Swapping residues in a minibinder for diaminopimelate epimerase

The target is diaminopimelate epimerase from Streptococcus, possibly a single domain of it.

Target sequence: MKEKIYHPQLEHSAKNMGSGGLEVLSTPALVAFMENLAYEVLQENLPKGQSSVGTQISIEHLAASPIHQTIRIQINEWKKDGRKHIFTLQAYANQTLLATAQHTRYIVDVERFLGKLS

Starting binder sequence: SDDRRWRGSVDVRATATLRDDGRVTLNATVILRSGDDEFRYSLTANFFRPDFKSYPLLIDLLRPTFPVDFFPVSRRRRANGYDLRVGPRIRRLS

This is the structural model for those sequences.
Amino acid sequence: MKEKIYHPQLEHSAKNMGSGGLEVLSTPALVAFMENLAYEVLQENLPKGQSSVGTQISIEHLAASPIHQTIRIQINEWKKDGRKHIFTLQAYANQTLLATAQHTRYIVDVERFLGKLS
Amino acid sequence: SDDRRWRGSVDVRATATLRDDGRVTLNATVILRSGDDEFRYSLTANFFRPDFKSYPLLIDLLRPTFPVDFFPVSRRRRANGYDLRVGPRIRRLS
Repeated sequence: MKEKIYHPQLEHSAKNMGSGGLEVLSTPALVAFMENLAYEVLQENLPKGQSSVGTQISIEHLAASPIHQTIRIQINEWKKDGRKHIFTLQAYANQTLLATAQHTRYIVDVERFLGKLS
Repeated sequence: SDDRRWRGSVDVRATATLRDDGRVTLNATVILRSGDDEFRYSLTANFFRPDFKSYPLLIDLLRPTFPVDFFPVSRRRRANGYDLRVGPRIRRLS
């Protein structure tokens, strides 16, 4: 099972990011952590010259956690359909489920992708 | 791109819905277009926000994927929420 431990800092709080008034882990920070894990795991299996881009995420942020609480994010399912990769993720504080998400990434050739953007 | 200005368009639209259970559903779509090329990103987030701040939340949710400055364009009231638009900081889409 693929997983990663995150140590949120004050800049990841809802208060400090301006999205709320409490010093709790923000939803945007959880999205960033979940996308980071999926990116890293996928990148480990890609040849040089390839990367991935996110095209979709849906998240259910189910419970609050104090900003300094250690967060464990894990990939529960990983499906491949050609260049399309779909991840199901969960985030935990100890044994408490904080969030669930589904995230889609597409494999791209880096030089071709950057050429389209310029 | 680092040494070239984006020459296409960016469209970001979102809907924020206040649910009866005290949760907020945010649905957002980003569309980047350059010539015949198109890139789409969609996001759905469900969370508890008793003091909901729609623009900072939307901008923060998009920042990991789109490392550009976004700013509010419009917010329109709905029966149970808001329709939102944000734009990139660049004044020209070049």

Every structure and outcome here comes from computational prediction, judged at the interface, and none has been measured.

Q: What does P64→E, in a binder loop, do to the starting design?

A: The variant comes out level in the prediction. Proline rests against target A32, whereas glutamate only grazes A32 and P28, and binder L43 loses touch with target I57. Neither contact seems essential. The starting design remains the current lead.

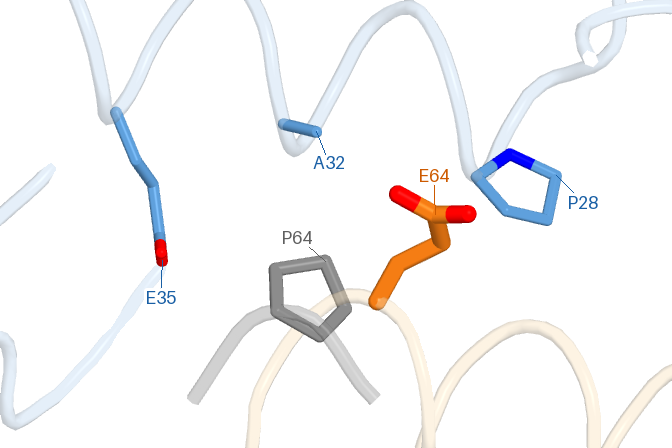
P64→E near target P28, A32 and E35, with the old side chain gray, the new one orange and target residues blue. Throughout, dashed lines are the polar contacts of just the one model drawn; the text goes by what most predictions agree on, which may be fewer bonds.

Q: How does L61→R, in the same loop, fare?

A: It comes out behind and is dropped. Leucine lies against T27, P28 and V31 on a target helix, while arginine finds no lasting partner. The binder shifts, and its P56, L57 and D60 lose contacts with target G18, S19 and M17, respectively. A charged side chain probably suits this largely nonpolar patch poorly.

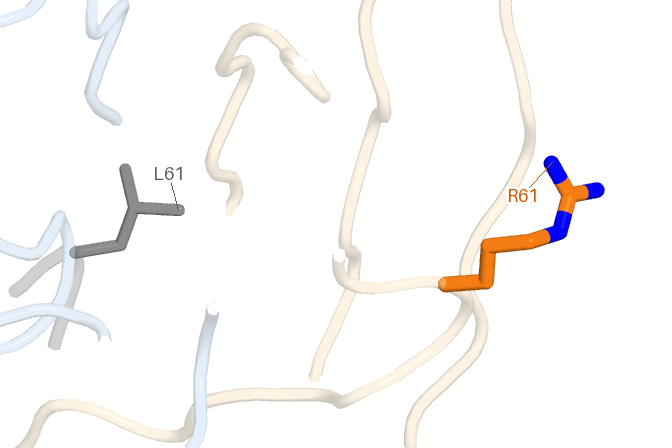
L61→R, with the old binder laid onto the new pose and no target residue near enough to draw.

Q: What happens with L43→K, in the binder's third strand?

A: This variant falls far behind in the prediction and is discarded. Leucine touches target I57; with lysine, the complex cannot be placed reliably at all. Since P64→E loses that same contact harmlessly, the likelier problem is the charge, introduced into the strand that pairs with the target's sheet.

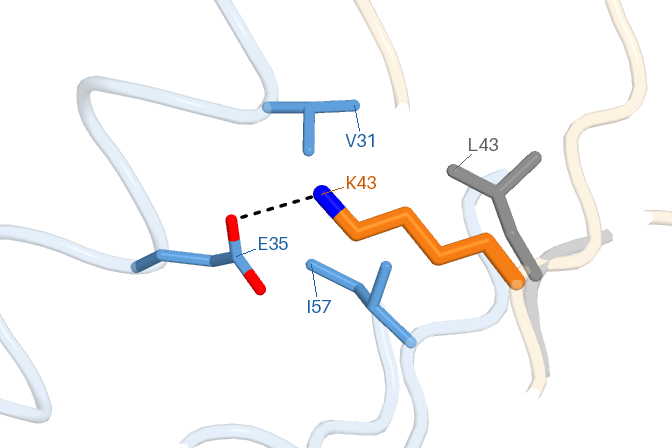
L43→K with target V31, E35 and I57.

Q: Where does the loop swap D51→Y leave the binder?

A: Ahead in the prediction, so this variant becomes the current lead. Aspartate hydrogen-bonds to the backbone of target G21, whereas tyrosine leans on target V24. Binder N46 also loses its hydrogen bond to target E60. An aromatic ring against valine may be worth more than exposed hydrogen bonds, for which water competes.

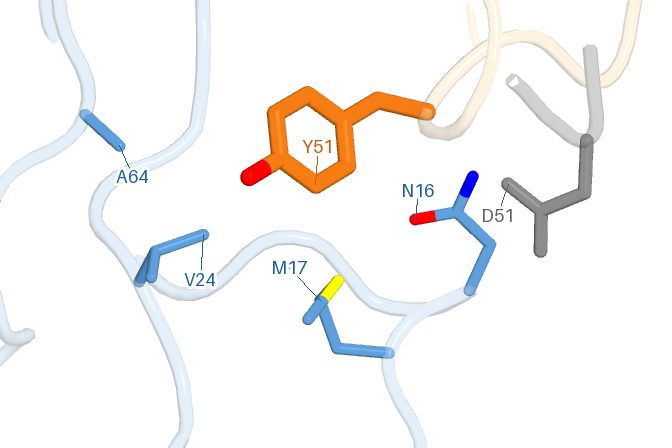
D51→Y near target N16, M17, V24 and A64, with the old binder laid onto the new pose.

Q: What about P88→A, in the binder's sixth strand?

A: The prediction puts it behind the current lead, so proline stays. Neither residue holds a contact with the target. Elsewhere, binder N46 regains its hydrogen bond to target E60, but binder S34, L43 and L61 lose contacts with target S118, I57 and T27, respectively. The effect looks indirect, perhaps passing through the binder's fold.

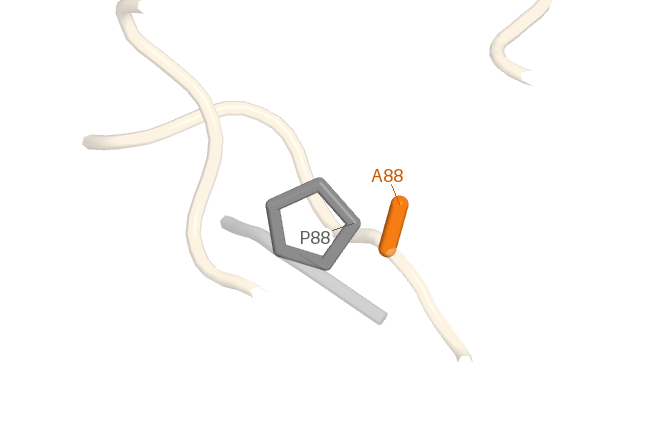
P88→A, with no target residue close enough to show.

Q: How does L62→G, in a binder loop, compare?

A: It comes out ahead and takes over as the current lead. Neither leucine nor glycine engages the target consistently, but the pose moves. Binder F47 and Y55 now reach target T27, and binder Y41 reaches target I57. Binder S34, L43 and Y51 let go of target S118, I57 and V24, respectively. Glycine's flexibility plausibly allows a new seating that brings aromatic rings onto the target.

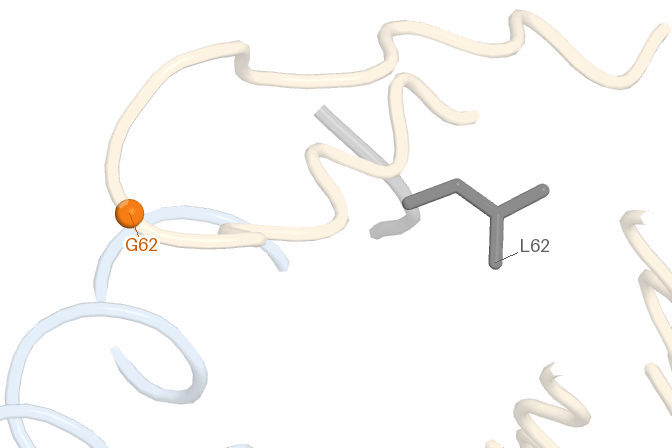
L62→G, with the old binder laid onto the new pose and no target residue within drawing range.

Q: What follows from R4→M, in the loop near the binder's N terminus?

A: The predicted standing is essentially unchanged, and the swap is not kept. Neither arginine nor methionine makes a lasting contact with the target, so the charge here appears to matter little.

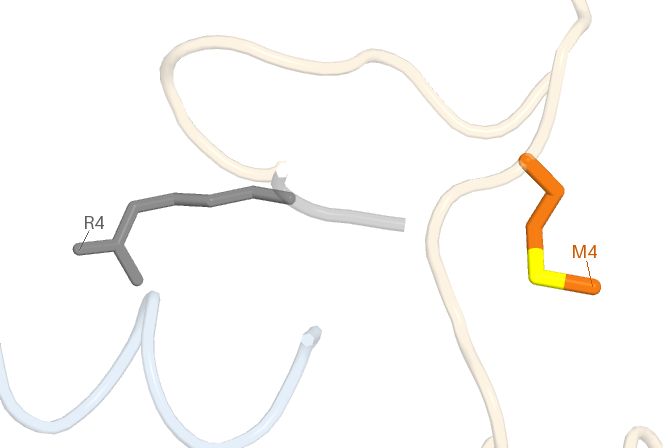
R4→M, with no target residue near enough to appear.

Q: What is the effect of F39→S, in the binder's third strand?

A: It comes out far behind, and phenylalanine is retained. In the starting design the ring sits against target V53, T55 and F113; serine merely brushes F113 and K116. Binder Y41 loses target I57, and binder R23 loses its hydrogen bond to the backbone of target H61. New hydrogen bonds to target L117 and E60 do not compensate. A small polar side chain probably leaves a hydrophobic space unfilled between the target's strand and helix.

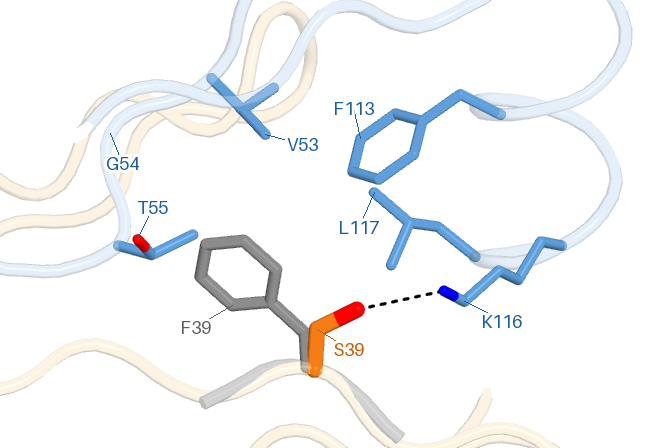
F39→S among target V53, G54, T55, F113, K116 and L117.

Q: How does P56→N, in the binder's fourth strand, turn out?

A: It draws level with the current lead, which stays in place. Proline rests on target P28 and asparagine hardly reaches it, while binder K53 picks up target M17. Either the proline contact is minor or the new one offsets it.

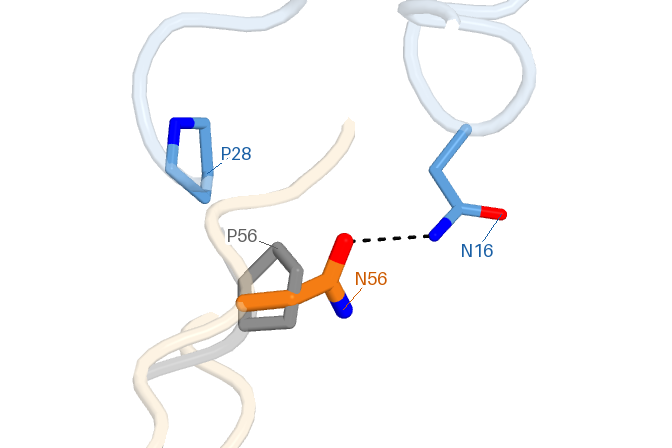
P56→N beside target N16 and P28.

Q: What does the prediction make of the loop swap R49→H?

A: The variant is neither ahead nor behind, and it is set aside. Arginine lies along target M17 and hydrogen-bonds to its backbone, while the shorter histidine keeps neither interaction. This suggests that the hold on that target loop contributes little.

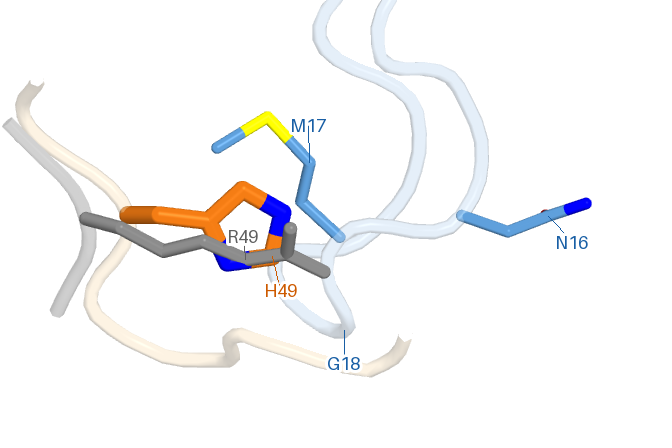
R49→H near target N16, M17 and G18.

Q: And P50→Q, at the next position in that loop?

A: This is a tie in the prediction, so the current lead stands. Proline has no regular partner, and glutamine skims target S19, G20 and G21. Binder F52 and K53 gain backbone hydrogen bonds with target S19, and binder Y51 returns to target V24. These additions bring no evident benefit, so more contacts need not mean a better design.

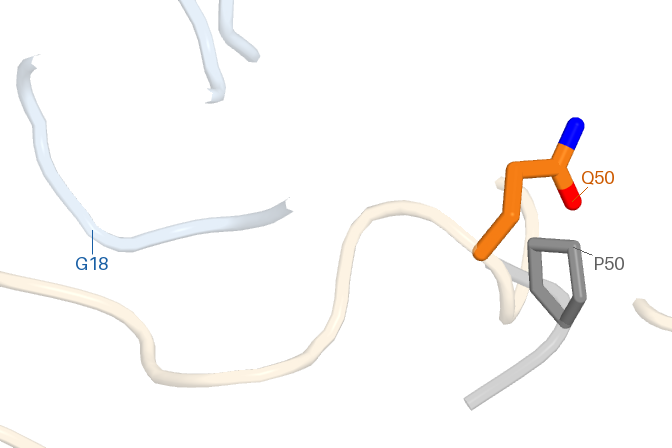
P50→Q with target G18.

Q: What happens when the binder takes Y51→S?

A: It comes out about even, and tyrosine is kept. In the pose adopted after L62→G, tyrosine has no dependable contact, and serine only grazes target S19 and G20. The earlier gain from D51→Y may have depended on the earlier pose, or on removing aspartate as much as on adding a ring.

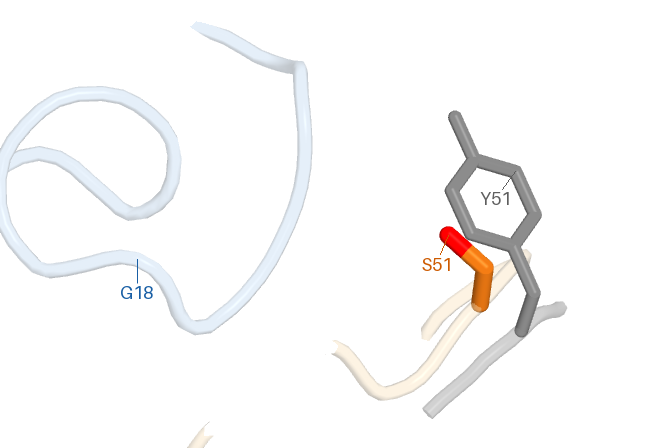
Y51→S with target G18.

Q: How does Y55→F, in the binder's fourth strand, perform?

A: The prediction places it ahead, making it the current lead. Both rings lie against target T27 and P28, and the swap removes only a hydroxyl. Binder Y41 gains contact with target Q56, and binder P64 with target L117. A wholly nonpolar ring may settle more comfortably on this helix, with no polar group to satisfy.

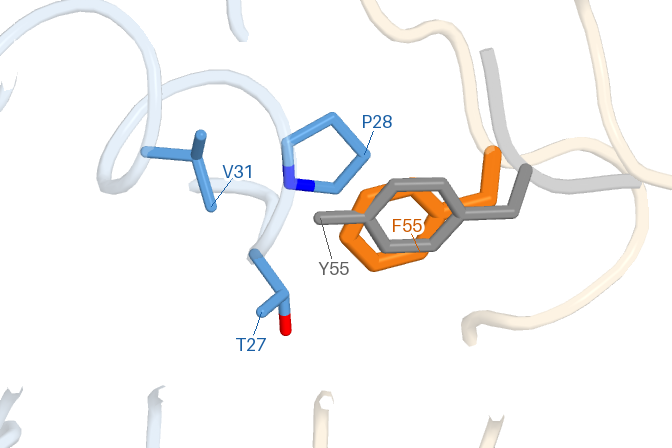
Y55→F beside target T27, P28 and V31.

Q: What does F55→P do at that same position?

A: The variant lands far behind in the prediction, so phenylalanine remains. Its ring covers target T27 and P28, whereas proline scarcely meets P28. The pose shifts, binder R23 and P64 lose target H61 and L117, respectively, and binder N46 regains its hydrogen bond to target E60. Both aromatic residues tried here reach the helix well. Proline probably lacks that reach and, having no backbone NH, may also distort the strand.

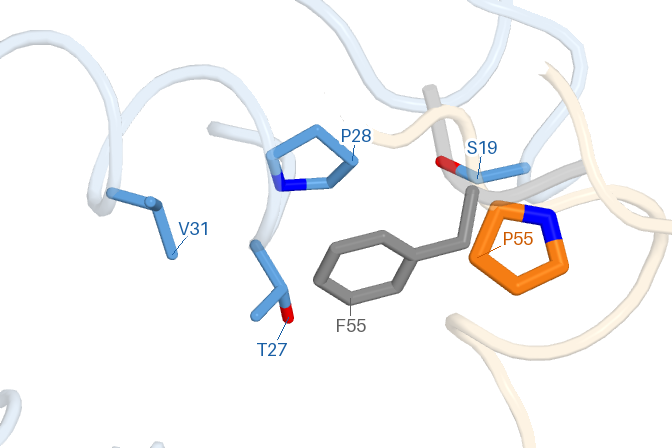
F55→P near target S19, T27, P28 and V31.

Q: What comes of R63→G, in a binder loop?

A: It comes out roughly level and is not carried forward. Arginine touches target L114, which glycine leaves. Binder P64 moves from target L117 to L114, binder D60 forms a salt bridge with target R105, and binder Y41 loses target Q56. The gains and losses appear to balance.

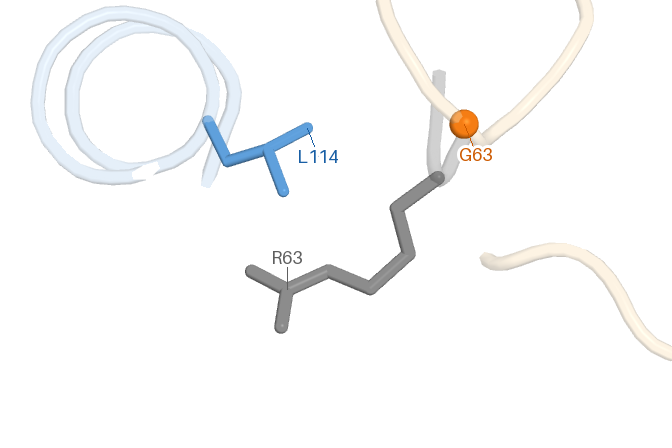
R63→G with target L114.

Q: How does F48→W, in the binder's third strand, measure up?

A: The prediction shows no real difference, and the current lead is unchanged. Phenylalanine and tryptophan both make only glancing contact with target L62, so the larger ring seems to find no extra surface to cover.

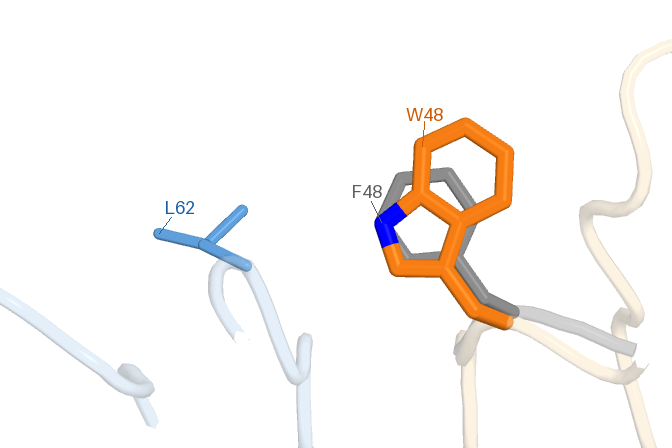
F48→W beside target L62.

The best design overall carries D51→Y + L62→G + Y55→F. It comes out far ahead of the starting design in the prediction, and its interface is modelled with confidence.

Final binder sequence: SDDRRWRGSVDVRATATLRDDGRVTLNATVILRSGDDEFRYSLTANFFRPYFKSFPLLIDLGRPTFPVDFFPVSRRRRANGYDLRVGPRIRRLS

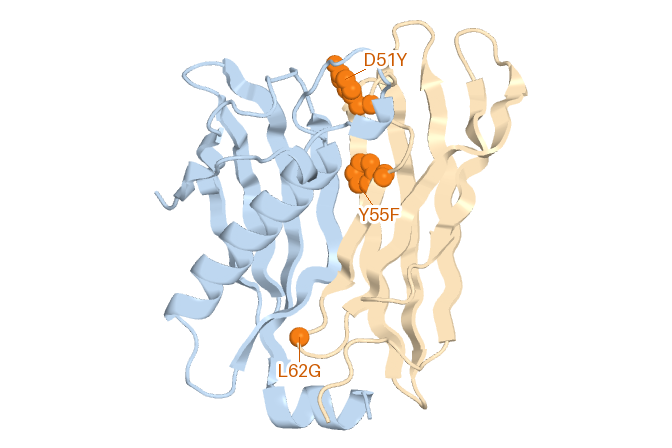
The whole final complex, with the target pale blue, the binder pale orange and the side chains that differ from the start as orange spheres.

The predictions favor a binder that extends the target's sheet. Binder S42, T44 and N46 pair through their backbones with target T55, I57, I59 and H61, and binder R23 adds a hydrogen bond to the H61 backbone. Binder Y41 covers target G54 through I57 and hydrogen-bonds to target E35. These positions were never swapped, so their value is inferred from the modelled contacts.

Around that strand, the predictions favor nonpolar side chains. Binder position 39 suits a large ring against target F113, and position 55 suits phenylalanine against target T27 and P28, with binder F47 also reaching T27. Leucine is preferred to the charged residues tried at binder positions 43 and 61; in the final pose, L61 joins binder W6 and P64 on target L117. Glycine is favored at binder position 62 and proline at 88, both apparently for indirect reasons. Binder Y51 ends up against target A14 and V24, though serine did about as well when tried.

The swaps predicted to be most damaging are serine at binder position 39, lysine at 43 and proline at 55, and arginine at 61 is also best avoided. Binder positions 4, 48, 49, 50, 56, 63 and 64 tolerate the swaps tried, and extra hydrogen bonds to the target loop around S19 bring no predicted advantage.